Fitting a minibinder to restriction endonuclease subunit S

The surface this binder covers is built from an exposed beta-strand edge, an adjoining hydrophobic patch and a rim of charged side chains. It belongs to restriction endonuclease subunit S from Actinomycetes, and the sequence here may be just one domain of that protein. All structures and binding changes below are computed predictions, with nothing measured in a lab.

Target sequence: MLKNRGGIRPYSGPVPSSAIAFGKGDILLSNIRPYLQKIWLADFEGGCSNDVLVLRARPGYDSEFIYFQLRRGKFFEYVMQDVTGVKMPRGRKEHILGYPMLVASVDVRRRICDQARGYAIEIKRLEERLAELSGKKLECVQDLL

Starting minibinder, 63 residues: MFYSAEFYLVLPPKEEKKLAKKILKKLKKKGKIKKFKIVKEEGITFLVTDDDGKISYAIRLSN

Predicted structure:
Amino acid sequence: MLKNRGGIRPYSGPVPSSAIAFGKGDILLSNIRPYLQKIWLADFEGGCSNDVLVLRARPGYDSEFIYFQLRRGKFFEYVMQDVTGVKMPRGRKEHILGYPMLVASVDVRRRICDQARGYAIEIKRLEERLAELSGKKLECVQDLL
Amino acid sequence: MFYSAEFYLVLPPKEEKKLAKKILKKLKKKGKIKKFKIVKEEGITFLVTDDDGKISYAIRLSN
């Protein structure tokens, strides 16, 4: 079930022995067709396929701050600069690890994360409202068709 | 230039080592470093040296 996990699908049943384990706070990045921008800050533990990259914050760094930087379109544009495959391009791990992260003080990182979280909440609220209005518009049109 | 200073990929140790070598070879090919040496301390730390043995970069790939 996709609950807006950025399009990431961790195993929901028996976990294959080849699965990559992830924990709460890990960032799961789908490495198939990076332009689809499938990324998730995990809020529970589980397992995922080898096609999903599990990114873990080093000691002293905030996974939320890292996540907000990587969910931006500019990150995925960067990933697309060095891919393998034509129909199903995959980002190269060594290239992905070279992405220039914003270096900031603890106070600045906290402010950025709080602001980004606030915007994410508002965007979700607006998306829900748009879905409601789209449904009402469709209901009106159905009587004319 | 820092490679994955803030995060690392969760990988089996053998795959982690292969990735580390690939990164160092890529940097050497691009002229970013001249020589490299892999040192394993409280995580994977790449000790990178230039032609005169001076340490120019330290890269951590794991915890």

At the start, the binder's Glu6, Tyr8 and Val10 pair their backbones with the target's Arg58, Arg56 and Val54. Between them, binder Phe7 and Leu9 rest on target Leu55 and Leu97, while the binder's helix lies against target Glu94. Each round mutates the incumbent, the best design so far, and mutations carry forward only when the variant ranks higher.

Round 1 tries E6L/F7N, where the binder's opening loop enters its first strand, and the variant ranks lower. Glu6 originally lies against target Tyr61, Ile66 and Met101, and Phe7 against target Leu55, Ile66, Leu97 and Met101. The variant cannot be placed reliably. A small, polar asparagine seems poorly suited to that greasy patch, though either mutation could be responsible.

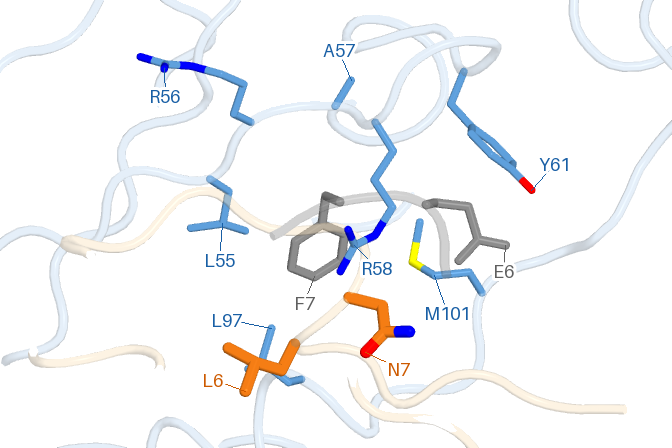
E6L/F7N overlaid on the earlier pose, with old side chains gray, new ones orange and target residues, including Leu55, Tyr61 and Met101, blue. The close-ups each come from a single predicted structure, whose polar contacts are dashed; some don't hold up in repeat predictions, and the text doesn't count them.

Round 2 brings E6F/F7L/L61F, and predicted binding is weaker. Again no trustworthy pose emerges. Binder positions 6 and 7 are now both hydrophobic, so greasiness alone appears insufficient, and the shape of the Phe7 ring may matter. Binder Leu61, in the tail, has no stable target contact to lose, but its replacement could also contribute.

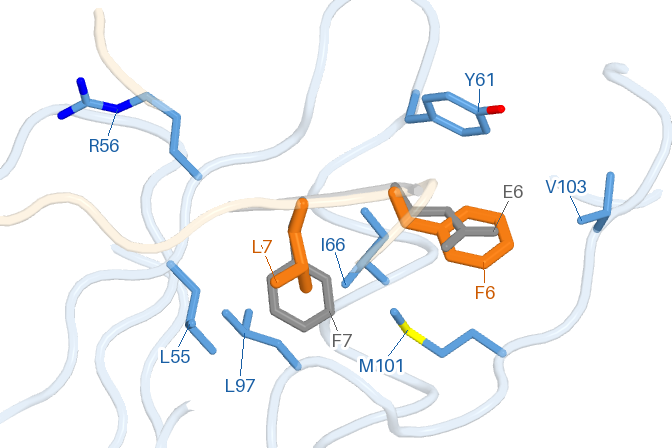
E6F/F7L among target residues including Leu55, Tyr61, Ile66 and Met101.

In round 3, I55K in the fourth strand ranks far higher and becomes the incumbent. Ile55 makes no lasting contact, whereas Lys55 reaches target Gly98. The binder's opening loop also shifts: Tyr3 leaves target Leu97 for Pro100, and Ala5 takes over from Ser4 in hydrogen bonding to target Arg58. Lysine may suit this edge because its long stem can lie on the target while its charge stays in water.

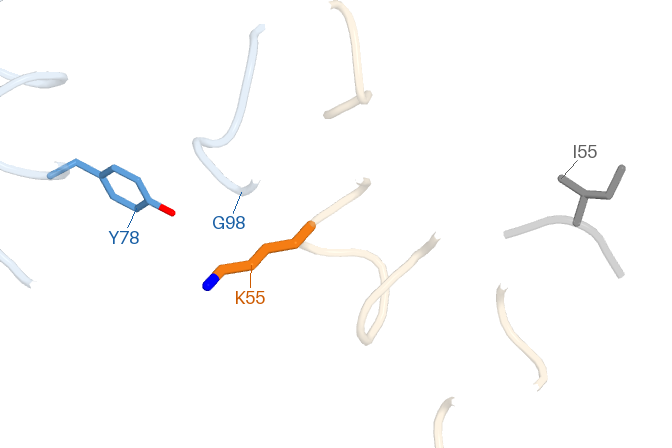
I55K near target Tyr78 and Gly98, with the old binder overlaid on the new pose.

Round 4 combines the loop mutations Y3H/E6M/G53D. Predicted binding is stronger, and all three carry forward. His3 pairs its backbone with target Met101 and touches target Val103. Met6 keeps the glutamate's contacts, plausibly offering target Tyr61, Ile66 and Met101 a more comfortable, uncharged neighbor. Asp53 stays off the interface, while binder Lys55 gains a hydrogen bond to target Tyr78. No single mutation can take the credit.

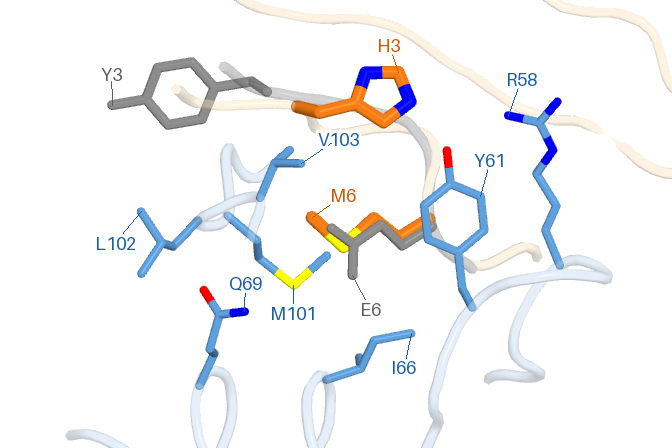
Y3H/E6M with target residues including Tyr61, Ile66, Met101 and Val103.

With A5P/K26Q/A58S, round 5 ranks far lower. Proline has no backbone NH to donate, and binder position 5 loses its hydrogen bond to target Arg58. In the binder's fourth strand, Ser58 gives up the alanine's contact with that same arginine. These losses probably outweigh a new hydrogen bond from Gln26, on the binder's helix, to target Glu94.

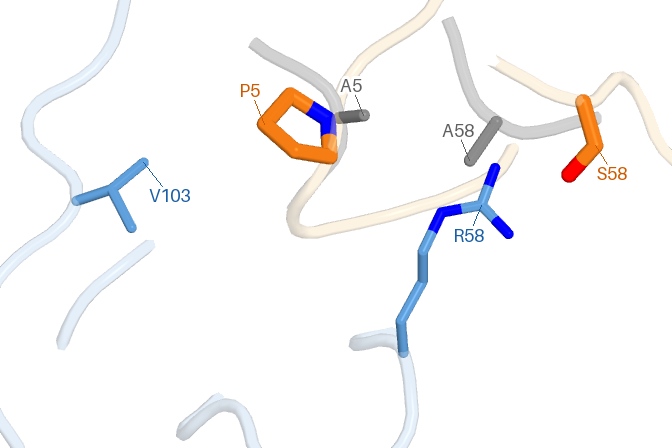
A5P/A58S beside target Arg58 and Val103.

Round 6 introduces L19T/F46T, and predicted binding is much weaker. Leu19 in the helix normally covers target Glu94 and Leu97, and Phe46 in the third strand covers target Arg58 and Pro59. Neither threonine holds a contact, presumably because this short side chain cannot span either gap. Binder Leu9 also slips from target Leu55 to Leu53.

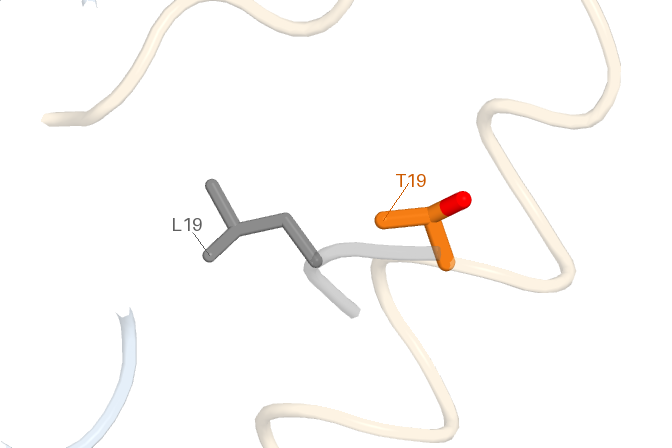
L19T with the old binder overlaid on the new pose and no target residue near enough to draw.

Round 7 tests K26Q alone, which ranks about the same, so the incumbent stays. Lys26 has no regular partner on the target, and Gln26 only grazes target Glu94. This suggests that the drop in round 5 comes from A5P, A58S or the combination.

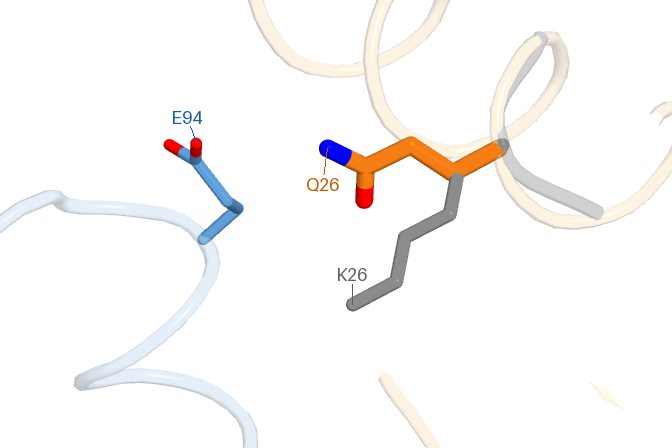
K26Q next to target Glu94.

E41A/E42D, in round 8, ranks far lower. Glu41, in the binder's second strand, forms a salt bridge with target Arg58, and both it and the loop residue Glu42 lean on target Pro59. Neither shorter replacement keeps those contacts. Binder Ala5 and Phe46 lose their hold on the arginine too, hinting that the salt bridge helps position it for other partners.

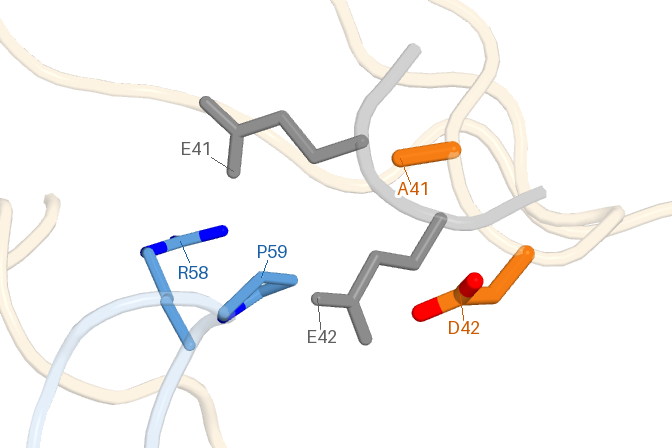
E41A/E42D with target Arg58 and Pro59.

Round 9 makes only E42N. Predicted binding is essentially unchanged, and the mutation is not kept. Asn42 sits against target Pro59 as the glutamate does. The charge at binder position 42 therefore looks dispensable, making Glu41 the likelier source of the previous loss.

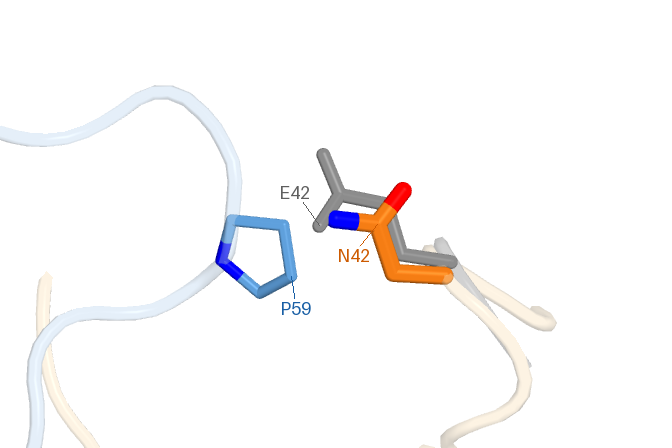
E42N beside target Pro59.

Round 10 changes three strands with L9Q/E41Q/A58L, and the design ranks much lower. It has no dependable pose, leaving only the old contacts as clues. L9Q puts a polar group where leucine meets target Leu55, Lys93 and Leu97. E41Q removes the charge facing target Arg58, and A58L adds bulk beside that arginine. Any of these could hurt.

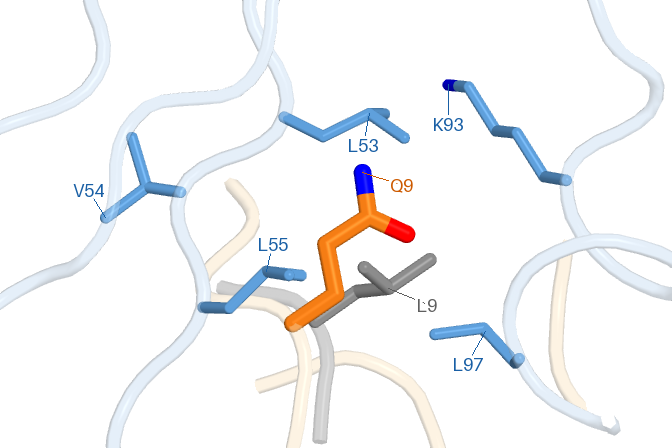
L9Q with target Leu53, Val54, Leu55, Lys93 and Leu97.

For F2H/S4G/Y57M in round 11, predicted binding is far weaker. In the incumbent, the loop residue Phe2 touches target Pro100 and Met101, Ser4 touches target Gly98, and Tyr57 in the fourth strand covers target Leu97 and Gly98. The variant's placement is uncertain. Trading away large hydrophobic rings while adding a flexible glycine may loosen this whole side.

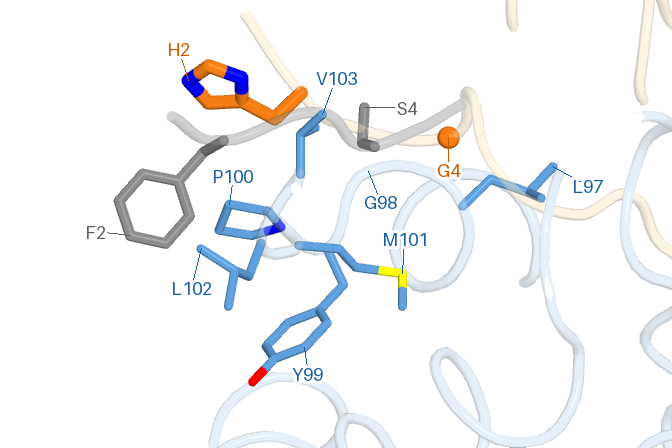
F2H/S4G along the target stretch from Leu97 to Val103.

Round 12 pairs S4P/D51S, which ranks higher and takes over as incumbent. Where Ser4 meets target Gly98, Pro4 settles against target Tyr61 and Val103, and binder His3 gains a hydrogen bond to the backbone of target Met101. Proline may both stiffen the loop and supply a nonpolar surface. Binder position 51, in the third strand, has no stable contact before or after, although an indirect contribution remains possible.

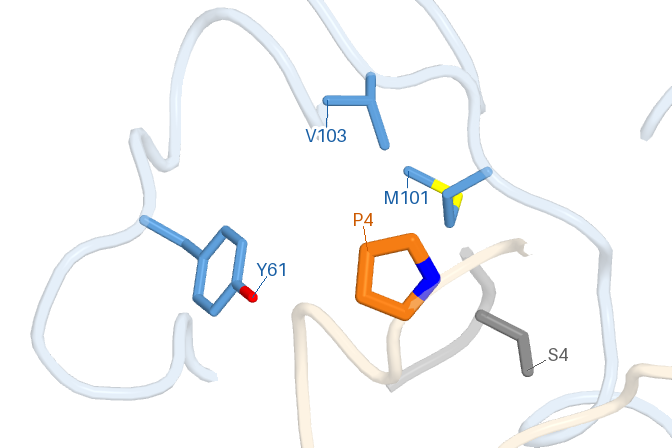
S4P near target Tyr61, Met101 and Val103, with the old binder overlaid on the new pose.

Round 13 applies K30E/K35S/K37R to the helix and second strand, and it ranks far lower. None of these positions engages the target in either form, so direct contacts do not explain the result. Elsewhere, binder His3 loses its links to target Pro100 and Met101, and binder Pro4 leaves target Tyr61, for reasons that are unclear.

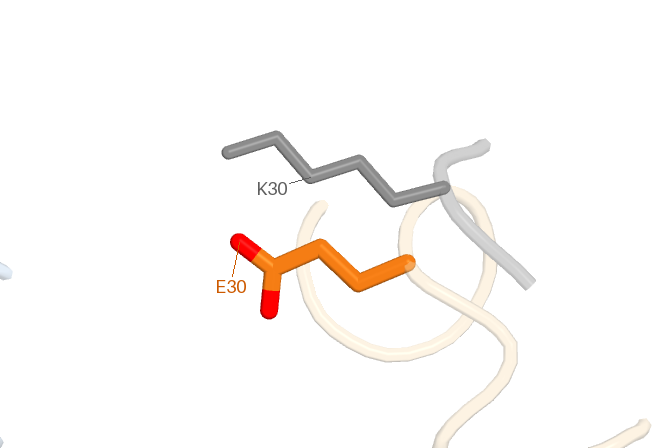
K30E, with no target residue close enough to draw.

Round 14 tries M6F/V48E/K55S, and predicted binding is weaker. Phe6 keeps the methionine's partners and adds target Phe65 and Leu102. In the third strand, Glu48 forms a salt bridge with target Arg58, which the valine only brushes. Ser55 swaps the lysine's packing on target Gly98 for a hydrogen bond to its backbone. These contacts look favorable and leave the drop unexplained, though partly burying a new charge or losing the lysine's reach could be costly.

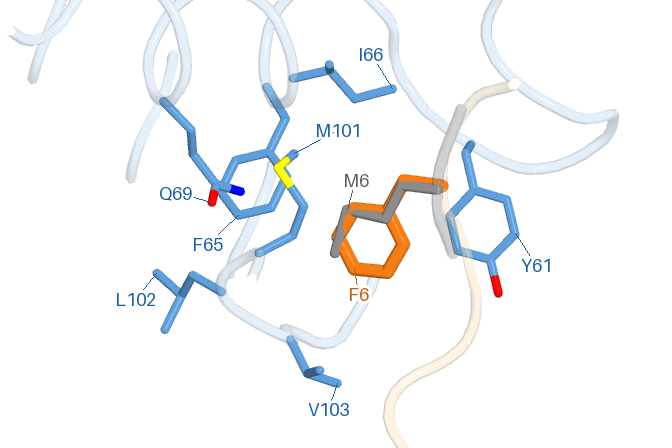
M6F among target residues including Tyr61, Phe65, Ile66 and Leu102.

In round 15, F2H/L9I/S62A ranks much lower. Ile9 still meets target Lys93 and Leu97 but trades Leu55 for Leu53, so branching closer to the backbone may spoil the fit. His2 loses the phenylalanine's faint touch on target Val103, and binder Pro4 comes off target Tyr61. Position 62 in the binder's tail stays out of contact. The individual effects cannot be separated.

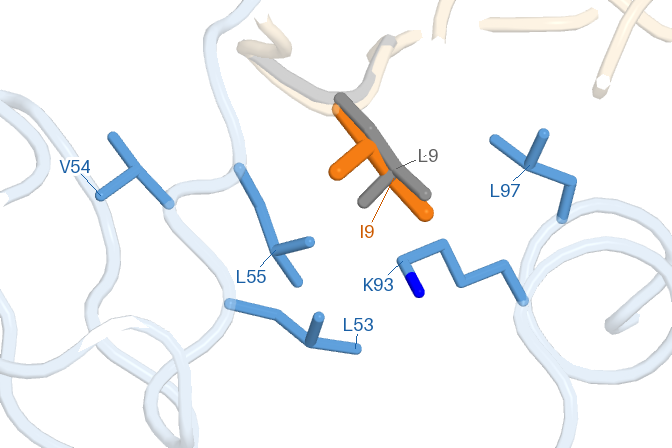
L9I with target Leu53, Val54, Leu55, Lys93 and Leu97.

Round 16 makes the single helix mutation L19A, and predicted binding is far weaker. Alanine lacks most of the side chain that covers target Glu94 and Leu97, and the variant finds no reliable pose. This isolates binder Leu19 as important. Together with the threonine in round 6, it suggests that the position needs a sizeable hydrophobic residue.

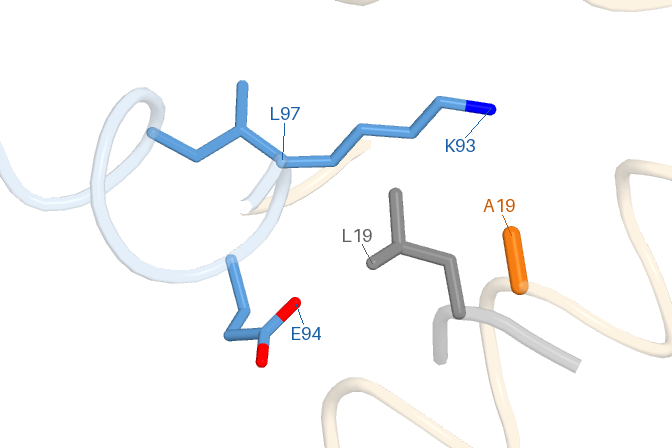
L19A beside target Lys93, Glu94 and Leu97.

K22H/E41W/F46Q, in round 17, ranks far lower. On the helix, His22 replaces the lysine's salt bridge to target Glu94 with a hydrogen bond, while shedding a like-charge encounter with target Arg92. Trp41 keeps target Pro59 but loses the salt bridge to Arg58. Gln46 hydrogen bonds to that arginine instead of lying across it and the proline. The new hydrogen bonds apparently cannot make up for the lost charge pairs and aromatic packing.

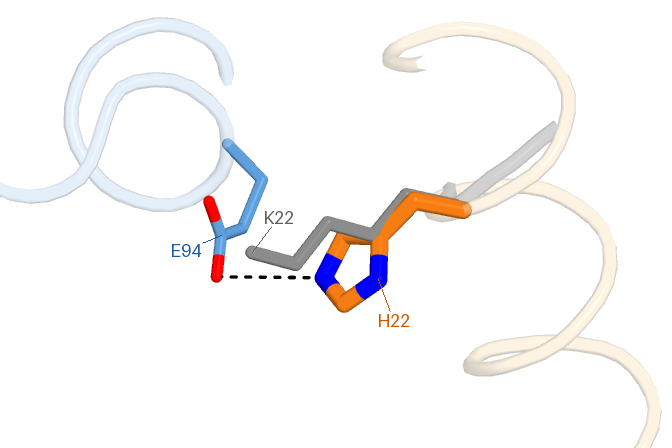
K22H next to target Glu94.

The best design overall is the incumbent from round 12. It carries Y3H/S4P/E6M/D51S/G53D/I55K, ranks far higher than the start and has a confidently predicted interface.

Final sequence: MFHPAMFYLVLPPKEEKKLAKKILKKLKKKGKIKKFKIVKEEGITFLVTDSDDKKSYAIRLSN

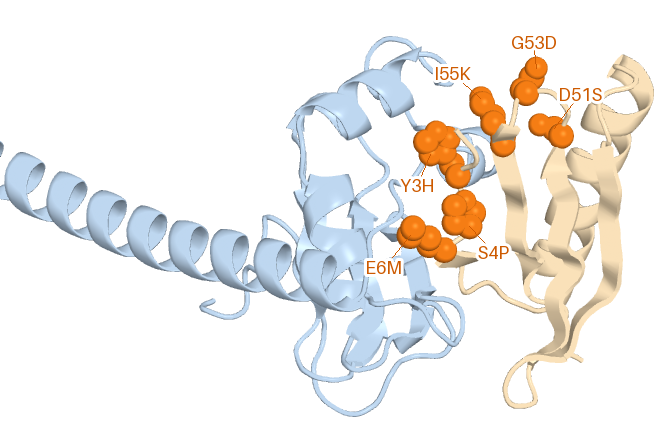
The final complex, with the target pale blue, the binder pale orange and side chains that differ from the start as orange spheres.

The predictions favor a binder that pairs its backbone with the target from Val54 to Arg58 and fills the neighboring hydrophobic patch. Binder Phe7, Leu9 and Leu19 converge on target Leu97, with the cleanest evidence supporting Leu19. Around target Arg58 and Pro59, the preferred arrangement is an acid at binder position 41, an aromatic ring at 46 and a small alanine at 58. Binder Lys22 supplies a positive partner for target Glu94.

Beside target Gly98, the predictions favor lysine at binder position 55, the one gain traced to a single mutation, with Tyr57 alongside. The opening loop fares best with His3, Pro4 and Met6, although each arrives with other mutations, and with Ala5 hydrogen bonding through its backbone. Binder positions 26 and 42 tolerate neutral amides. The changes to avoid, on this computed evidence, are shrinking the hydrophobic anchors or making them polar, removing the charge at binder position 41 and placing proline at position 5. Extra contacts do not guarantee stronger predicted binding, and residues away from the interface are not automatically safe to change.